The starting design is a 64-residue minibinder that sits against a largely helical face of its target, a methylated-DNA-protein-cysteine methyltransferase related protein from Pseudomonas panipatensis.

Target sequence: MCQRPSPSAPSAPDRQSQQMRREAIYLALSQVPQGFVVSYGELAALAGLGRAARLVGRILGQLPEDSRLPWHRVIAAGGRISLPLGSPSGDEQRARLRAEGVRIHNDRVDIRRHGWLSNQLS

Starting design: QSFYDKLSPEEKEAFLEWAAKYFIENGIISPSLSSDEIYEYRSRRFTINPFLAKNLIKKFLRQQ

Folding the sequences together gives this model.
């Protein structure tokens, strides 16, 4: 799991908007199947948030430790794994992906084989 | 048009109830929903991305 940042406290209307964005991202994430991956940008687009890859990264960093959501299936553009090798979350992500049969070569996921949207929307 | 619109009235109601449980089980929404929150989620069902909505309905139908 990504380490959580210390957020600023938003105003009440911003909190409702932030809640709705979180829920949209979580819904999209919940649907990524075992053995497949999406990028942060793809997840933002699925959630209706436009170009918001950084926001997705922040929201996924806020997931509780016992979350059932498959955060490990979210990767950077081009299949790159942005969580550092050797970090607890980065090692866990790579281990979970490999256990699901996702091939990682030169620290990149094979998007042609494992990209969820490239295999569903084409 | 949508997979939802093809459901019978009974299936639509069952799907919406199932979806609320799915949202709770996956940590998408809080398990302590108020009546107003449940109503709001029911009214928002058409704001879901059509691809995501189709996938969700397919999950529901497989579990019936």
């Amino acid at each position: 799991m990504c380490q959580r940042p210390s957020p600023s406290a938003p105003s009440a209307p911003d909190r409702q908007s932030q809640q709705m964005r979180r829920e949209a991202i979580y819904l999209a994430l919940s649907q990524v199947p075992q053995g497949f991956v999406v990028s942060y940008g793809e997840l933002a687009a699925l959630a209706g948030l436009g170009r918001a890859a950084r926001l997705v990264g922040r929201i996924l960093g806020q997931l509780p430790e016992d979350s059932r959501l498959p955060w490990h299936r979210v990767i950077a553009a081009g299949g790159r794994i942005s969580l550092p090798l050797g970090s607890p979350s980065g090692d866990e992500q790579r281990a979970r992906l490999r256990a699901e049969g996702v091939r990682i070569h030169n620290d990149r996921v094979d998007i042609r084989r494992h990209g969820w949207l490239s295999n569903q929307l084409s | 048009q949508s997979f939802y619109d093809k459901l019978s009235p009974e299936e639509k109601e069952a799907f919406l109830e199932w979806a609320a449980k799915y949202f709770i089980e996956n940590g998408i929404i809080s398990p302590s929903l108020s009546s107003d929150e449940i109503y709001e989620y029911r009214s928002r069902r058409f704001t879901i991305n059509p691809f995501l909505a189709k996938n969700l309905i397919k999950k529901f139908l497989r579990q019936q």

From the binder's first helix, Tyr22 and Asn26 rest on target Ser30, with Tyr22 hydrogen bonding to it. Phe23 lies on target Leu27, and the Glu25 backbone hydrogen bonds to target Arg68. The following loop places Ile28 against target Glu23, Tyr26 and Leu27, and Ile29 against Glu23. In the second helix, Tyr41 and Arg44 make polar contacts with that same glutamate, while Ile48 meets Leu27. Binder Asn49 hydrogen bonds to the backbone of target Leu46, and Phe51 and Leu52 of the third helix cover the surface around that leucine.

All structures and outcomes here are computed predictions, and none has been checked by experiment. Each variant is compared with the parent, the best design at that point.

Phe51Leu scores below the parent. The binder's phenylalanine spans target Leu46, Trp116, Leu117 and Gln120, whereas leucine makes no lasting contact, and the hydrogen bond from binder Glu25 to target Arg68 also disappears. This mostly hydrophobic patch seems to need the reach and broad face of the ring, so Phe51 stays.

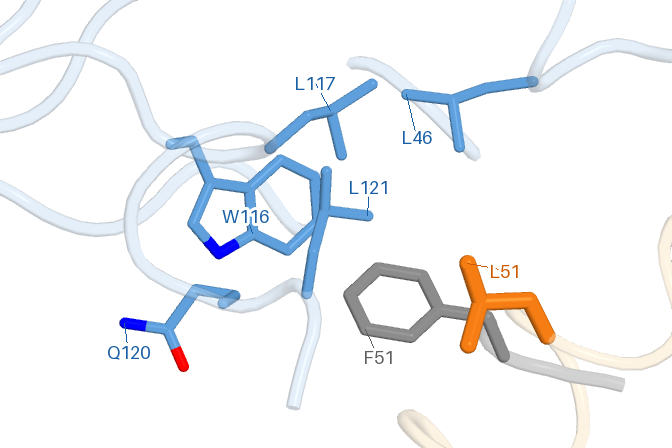
Phe51Leu beside target Leu46, Trp116, Leu117 and Gln120, with the old side chain in gray, the new one in orange and target residues in blue. Throughout, dashed lines are the polar contacts of just the one model drawn; the discussion ignores those that don't recur across predictions.

Asn55Leu scores level with the parent and is not kept. The asparagine only grazes target Gln31 and Trp116, and leucine settles against both. Gln31 gains a hydrogen bond from binder Tyr22 but loses one to the Leu52 backbone, so the added packing comes with a reshuffling of polar contacts and no net benefit.

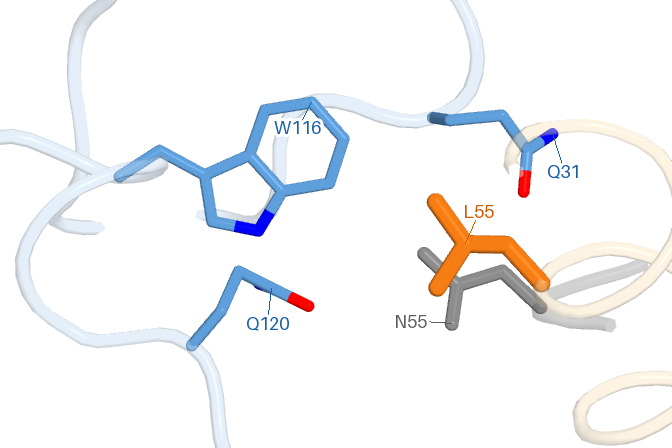
Asn55Leu with target Gln31, Trp116 and Gln120.

With Leu56Pro, the design scores far below the parent and has no reliably predicted binding position. Leu56 makes only glancing contact with target Leu27 and Gln31, so lost packing is an unlikely explanation. Proline lacks the backbone NH that a helix needs, and it probably distorts the third helix, which carries Phe51 and Leu52.

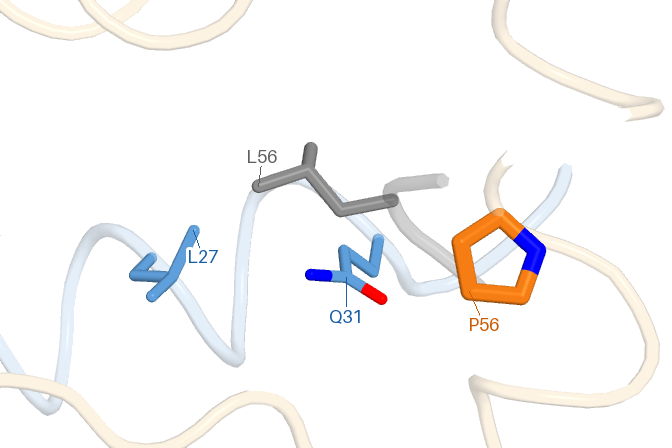
Leu56Pro, laid onto the parent's pose, with target Leu27 and Gln31.

Ile29Pro leaves the score about where it was. This binder loop position trades contact with target Glu23 for contact with Tyr26. Other contacts shift too: binder Tyr41 reaches target Met20, for example, while Asn49 loses its hydrogen bond. The loop apparently accommodates proline, but the parent is retained.

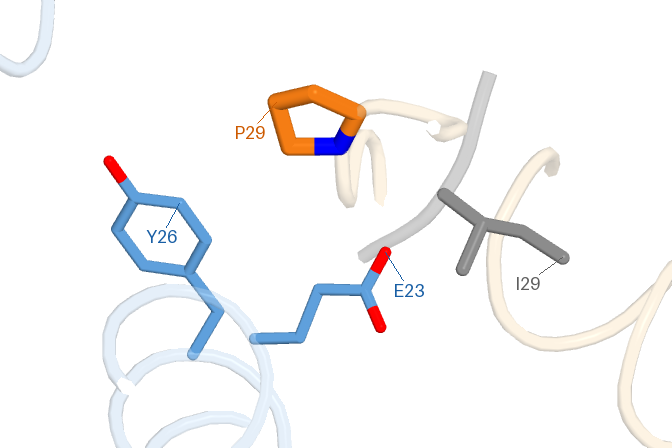
Ile29Pro with target Glu23 and Tyr26.

Phe3Glu/Ile24Val/Asn55Ile/Leu56Met scores far below the parent, and its placement on the target is uncertain. Binder Phe3 and Ile24 have no regular target contact in the parent, and Asn55 and Leu56 only brush the surface around target Gln31. A disturbance of the binder's own fold is possible, but no single mutation can be blamed.

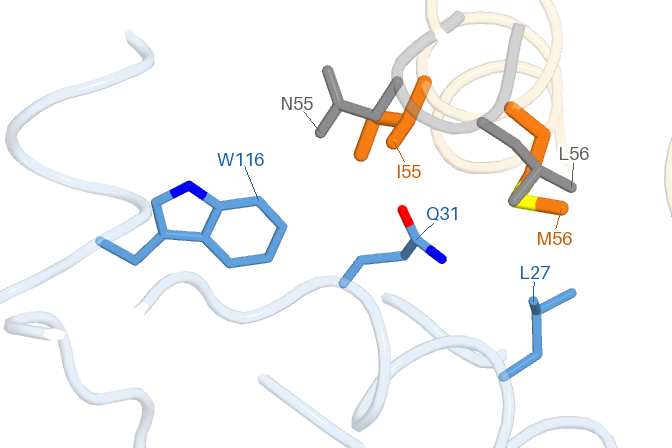
Asn55Ile and Leu56Met with target Leu27, Gln31 and Trp116.

Glu25Thr makes no appreciable difference and is set aside. The binder's backbone hydrogen bond to target Arg68 gives way to a faint contact. Neither that bond nor the glutamate's negative charge appears essential.

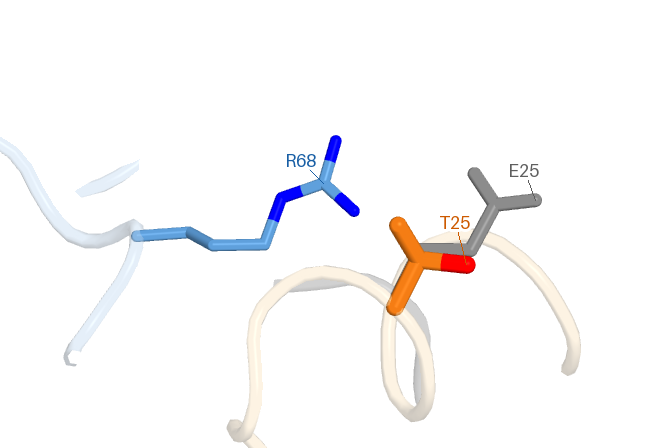
Glu25Thr with target Arg68.

Phe23Tyr/Glu25Gly/Gly27Asp/Leu52Phe scores far below the parent, with no dependable model of the complex. In the parent, binder Phe23 covers target Leu27, Glu25 bonds to Arg68 and Gly27 skims Tyr26, while Leu52 fits against Ala28, Gln31 and Leu46. The variant adds a hydroxyl at a hydrophobic contact, puts glycine in a helix, removes a loop glycine and enlarges a well-packed side chain. Any of these could be costly, and their effects cannot be separated.

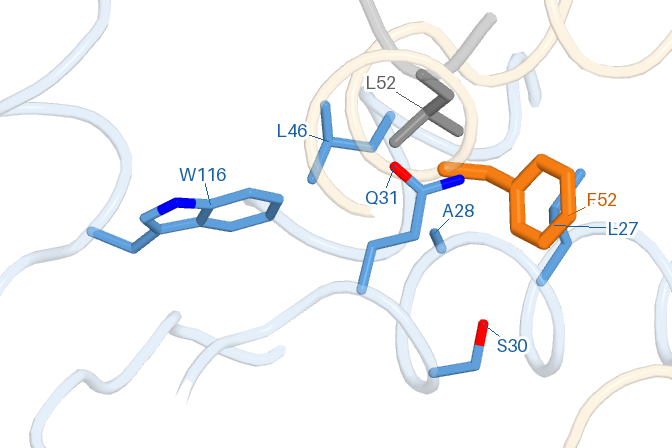
Leu52Phe, laid onto the parent's pose, with target Leu27, Ala28, Ser30, Gln31, Leu46 and Trp116.

Shortening a binder loop side chain with Ile28Val gives a score below the parent's. Valine still lies on target Tyr26 and Leu27 but no longer reaches Glu23, and a new hydrogen bond from binder Asn55 to target Gln31 does not make up the difference. Isoleucine's extra carbon seems to help fill this site, and Ile28 is retained.

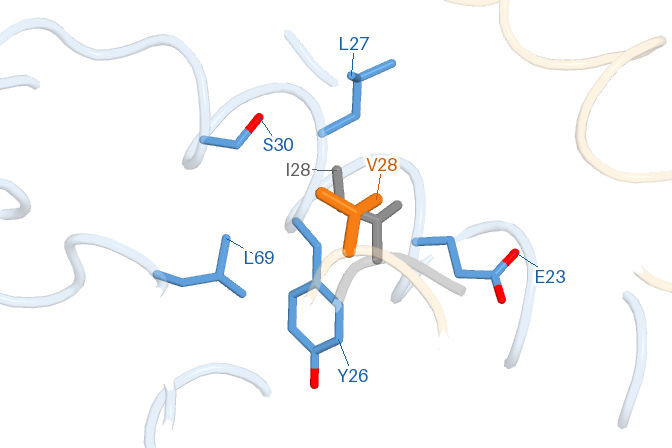
Ile28Val with target Glu23, Tyr26, Leu27, Ser30 and Leu69.

Leu56Met on its own scores about the same as the parent and is not adopted. Methionine makes fuller contact with target Leu27 and Gln31, while the binder's Leu52 backbone loses its hydrogen bond to Gln31. Position 56 thus accepts another helix-compatible hydrophobic residue, and this mutation alone does not account for the earlier drop in the combination that included it.

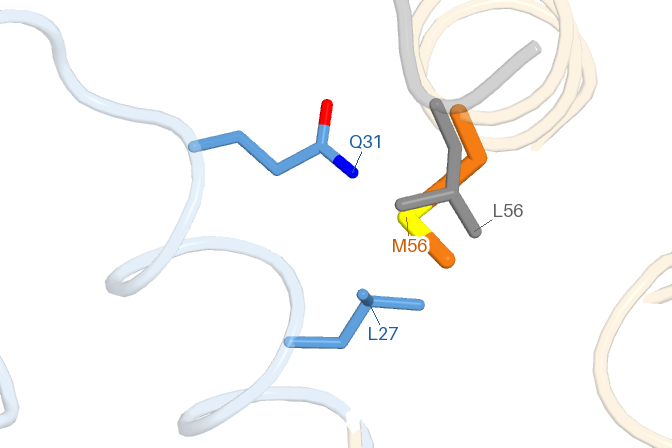
Leu56Met with target Leu27 and Gln31.

Ala20Leu scores above the parent and takes its place. Neither residue at this position in the binder's first helix makes sustained contact with the target, so contacts do not explain the gain. The larger side chain may improve packing within the binder.

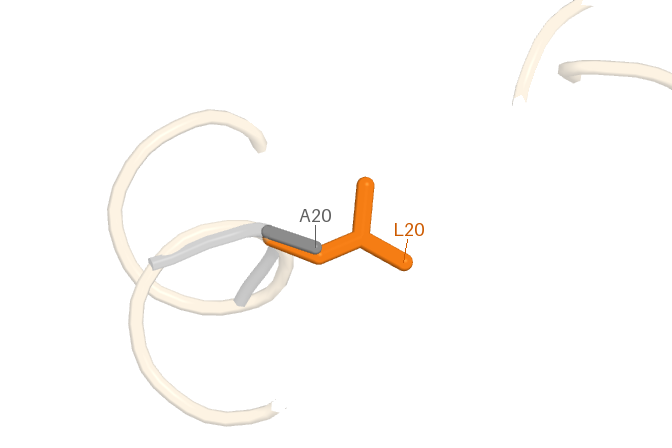
Ala20Leu, with no target residue close enough to be drawn.

Leu33Glu, made on this new parent, scores far below it and cannot be placed on the target with confidence. Leu33 lies in a binder loop and has no consistent target contact to lose. The added charge may be poorly accommodated in these surroundings, though the contacts reveal no cause.

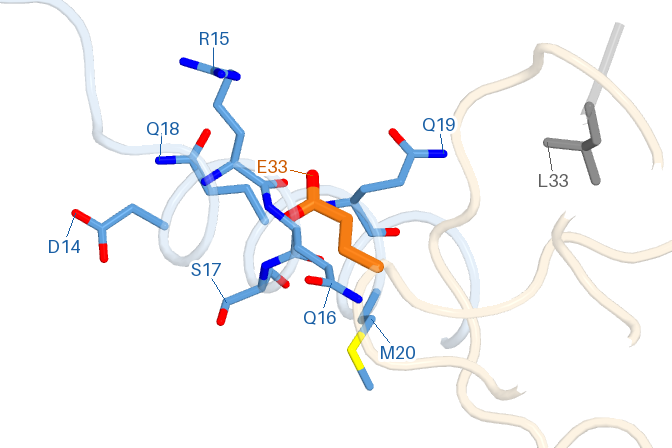
Leu33Glu, laid onto the parent's pose, with target residues Asp14 through Met20.

Tyr41Arg/Arg45Ile/Ile48Ser/Phe60Trp scores above the parent, and all four mutations are carried forward. Although binder Tyr41 contacts target Glu23 in the starting design, it has no steady partner in the current parent, and arginine forms a salt bridge with that glutamate. Ser48 keeps only a trace of the isoleucine's contact with target Leu27, and positions 45 and 60 make no lasting contact before or after. Binder Asn55 also gains a hydrogen bond to target Gln31. The salt bridge is a plausible contributor, but the gain belongs to the set.

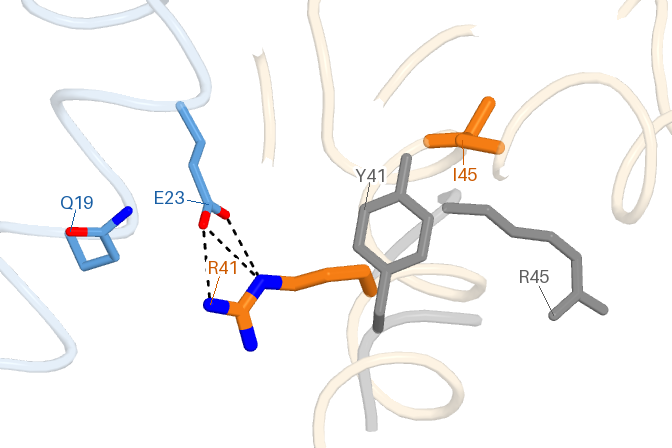
Tyr41Arg and Arg45Ile with target Gln19 and Glu23.

Ser35Gly also scores above its parent and is kept. This binder loop position stays clear of the target, yet the interface shifts. Binder Arg41 gains a hydrogen bond to target Gln19 and Phe46 meets Leu27, while Tyr22 and Asn49 lose hydrogen bonds to the target backbone and Phe51 leaves Gln120. Glycine's backbone freedom may let the second helix seat differently.

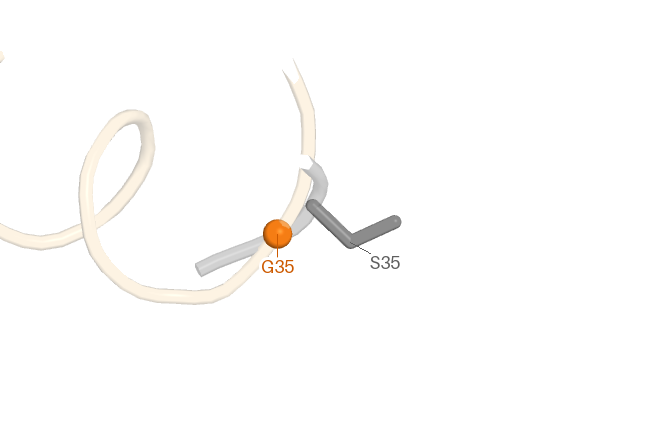
Ser35Gly, with no target residue near enough to be shown.

Arg41Leu scores below the parent. The binder's arginine hydrogen bonds to target Gln19, lies along Met20 and pairs with Glu23, and leucine preserves none of this. Nearby, binder Arg44 and Phe46 lose contact with target Met20 and Leu27, respectively, and small gains elsewhere do not compensate. This single mutation supports a role for a long, positively charged side chain here, and Arg41 stays.

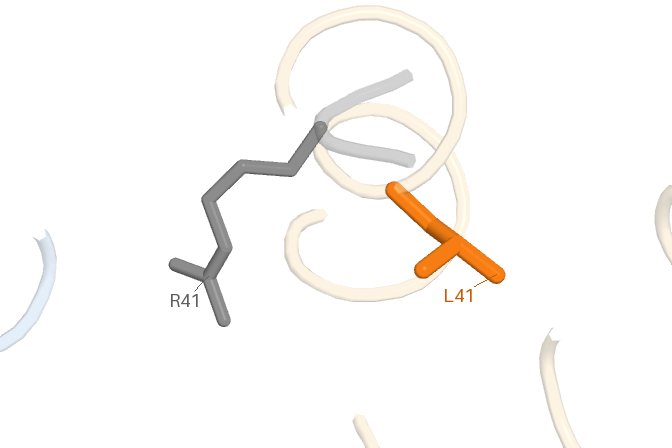
Arg41Leu, with the parent laid onto the variant's pose and no target residue close enough to be drawn.

For Glu25Trp, the score falls below the parent's. Tryptophan keeps the backbone hydrogen bond to target Arg68 and adds side-chain packing against it. However, binder Arg41 loses its contacts with target Gln19 and Met20, and Phe46 leaves Leu27. The bulky ring may shift the binder, gaining a peripheral contact at the expense of more useful ones, so Glu25 remains.

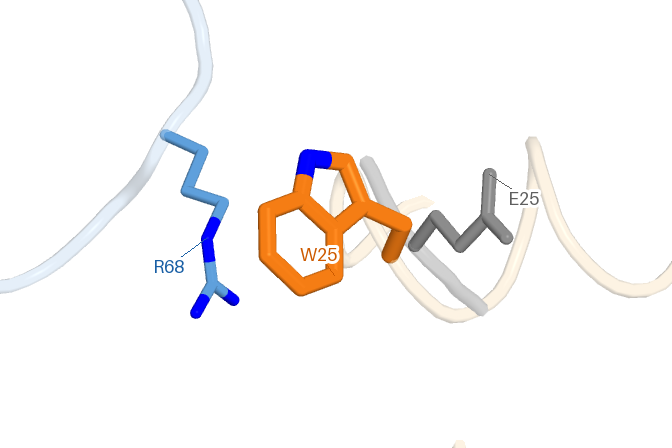
Glu25Trp with target Arg68.

Leu33Glu, tried again on the present parent, scores above it and is adopted. Where leucine has no regular target contact, the binder's glutamate sits near target Glu23, a like-charge pairing that would ordinarily be unfavorable. Meanwhile, binder Arg41 gains packing against target Gln19, and Ile45 reaches Met20. Since the earlier attempt, the binder has acquired Arg41, Gly35 and three other mutations. Arg41 might offset the negative charge, or Gly35 might let the loop adjust, but neither idea is tested separately.

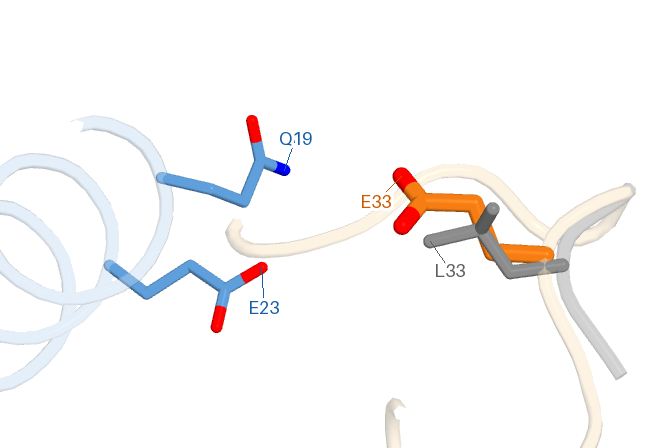
Leu33Glu with target Gln19 and Glu23.

Leu61Arg scores on a par with the parent and is not carried forward. Neither side chain engages the target from this position near the binder's C-terminus, which appears to tolerate a charge.

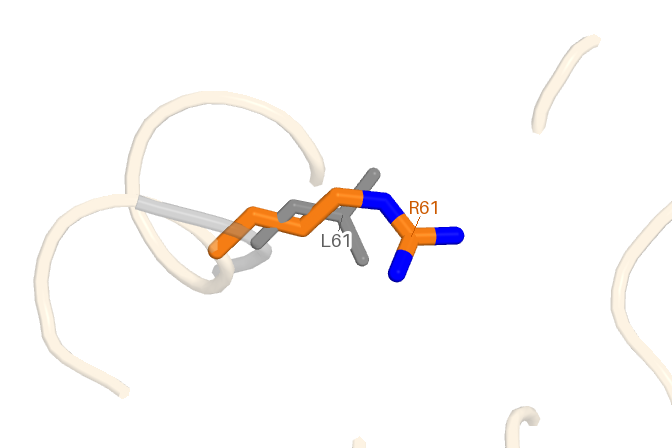
Leu61Arg, with no target residue close enough to be drawn.

The best design overall is Ala20Leu/Leu33Glu/Ser35Gly/Tyr41Arg/Arg45Ile/Ile48Ser/Phe60Trp. It scores far above the starting design, and its interface is predicted with confidence.

Final design: QSFYDKLSPEEKEAFLEWALKYFIENGIISPSESGDEIYERRSRIFTSNPFLAKNLIKKWLRQQ

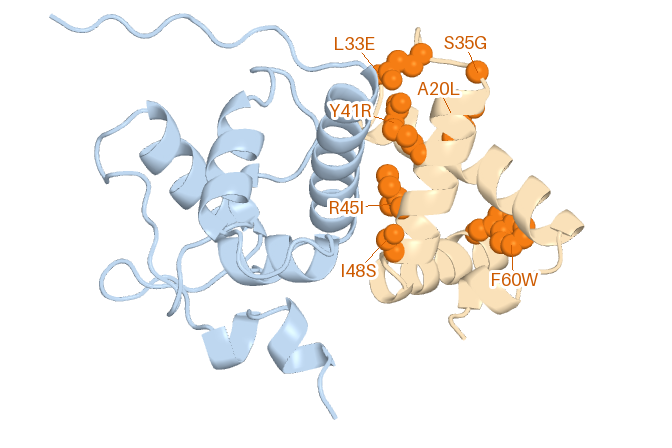
The final complex, with the target in pale blue, the binder in pale orange and side chains that differ from the start as orange spheres.

The predictions favor a binder that covers the target helix running from Gln16 to Gln31, with a hydrophobic center and polar contacts on either side. In the best model, binder Phe23, Ile28, Phe46 and Leu52 surround target Leu27, and isoleucine is preferred to valine at position 28. Position 51 favors an aromatic ring over leucine against target Leu46 and Trp116. Position 41 favors arginine, which pairs with target Glu23 and lies along Gln19 and Met20, with binder Arg44 and Ile45 also covering Met20. Binder Tyr22, Asn55 and the Leu52 backbone supply hydrogen bonds to target Ser30 and Gln31, although leucine does as well as asparagine at position 55 in the starting design.

Away from direct contact, the predictions favor leucine at binder position 20 and glycine at 35, and they support glutamate at 33 only in the later background. They argue against shortening the side chains at 28, 41 and 51, placing proline at 56 in the third helix, or putting tryptophan at 25. Extra packing at positions 55 and 56 brings no predicted gain by itself.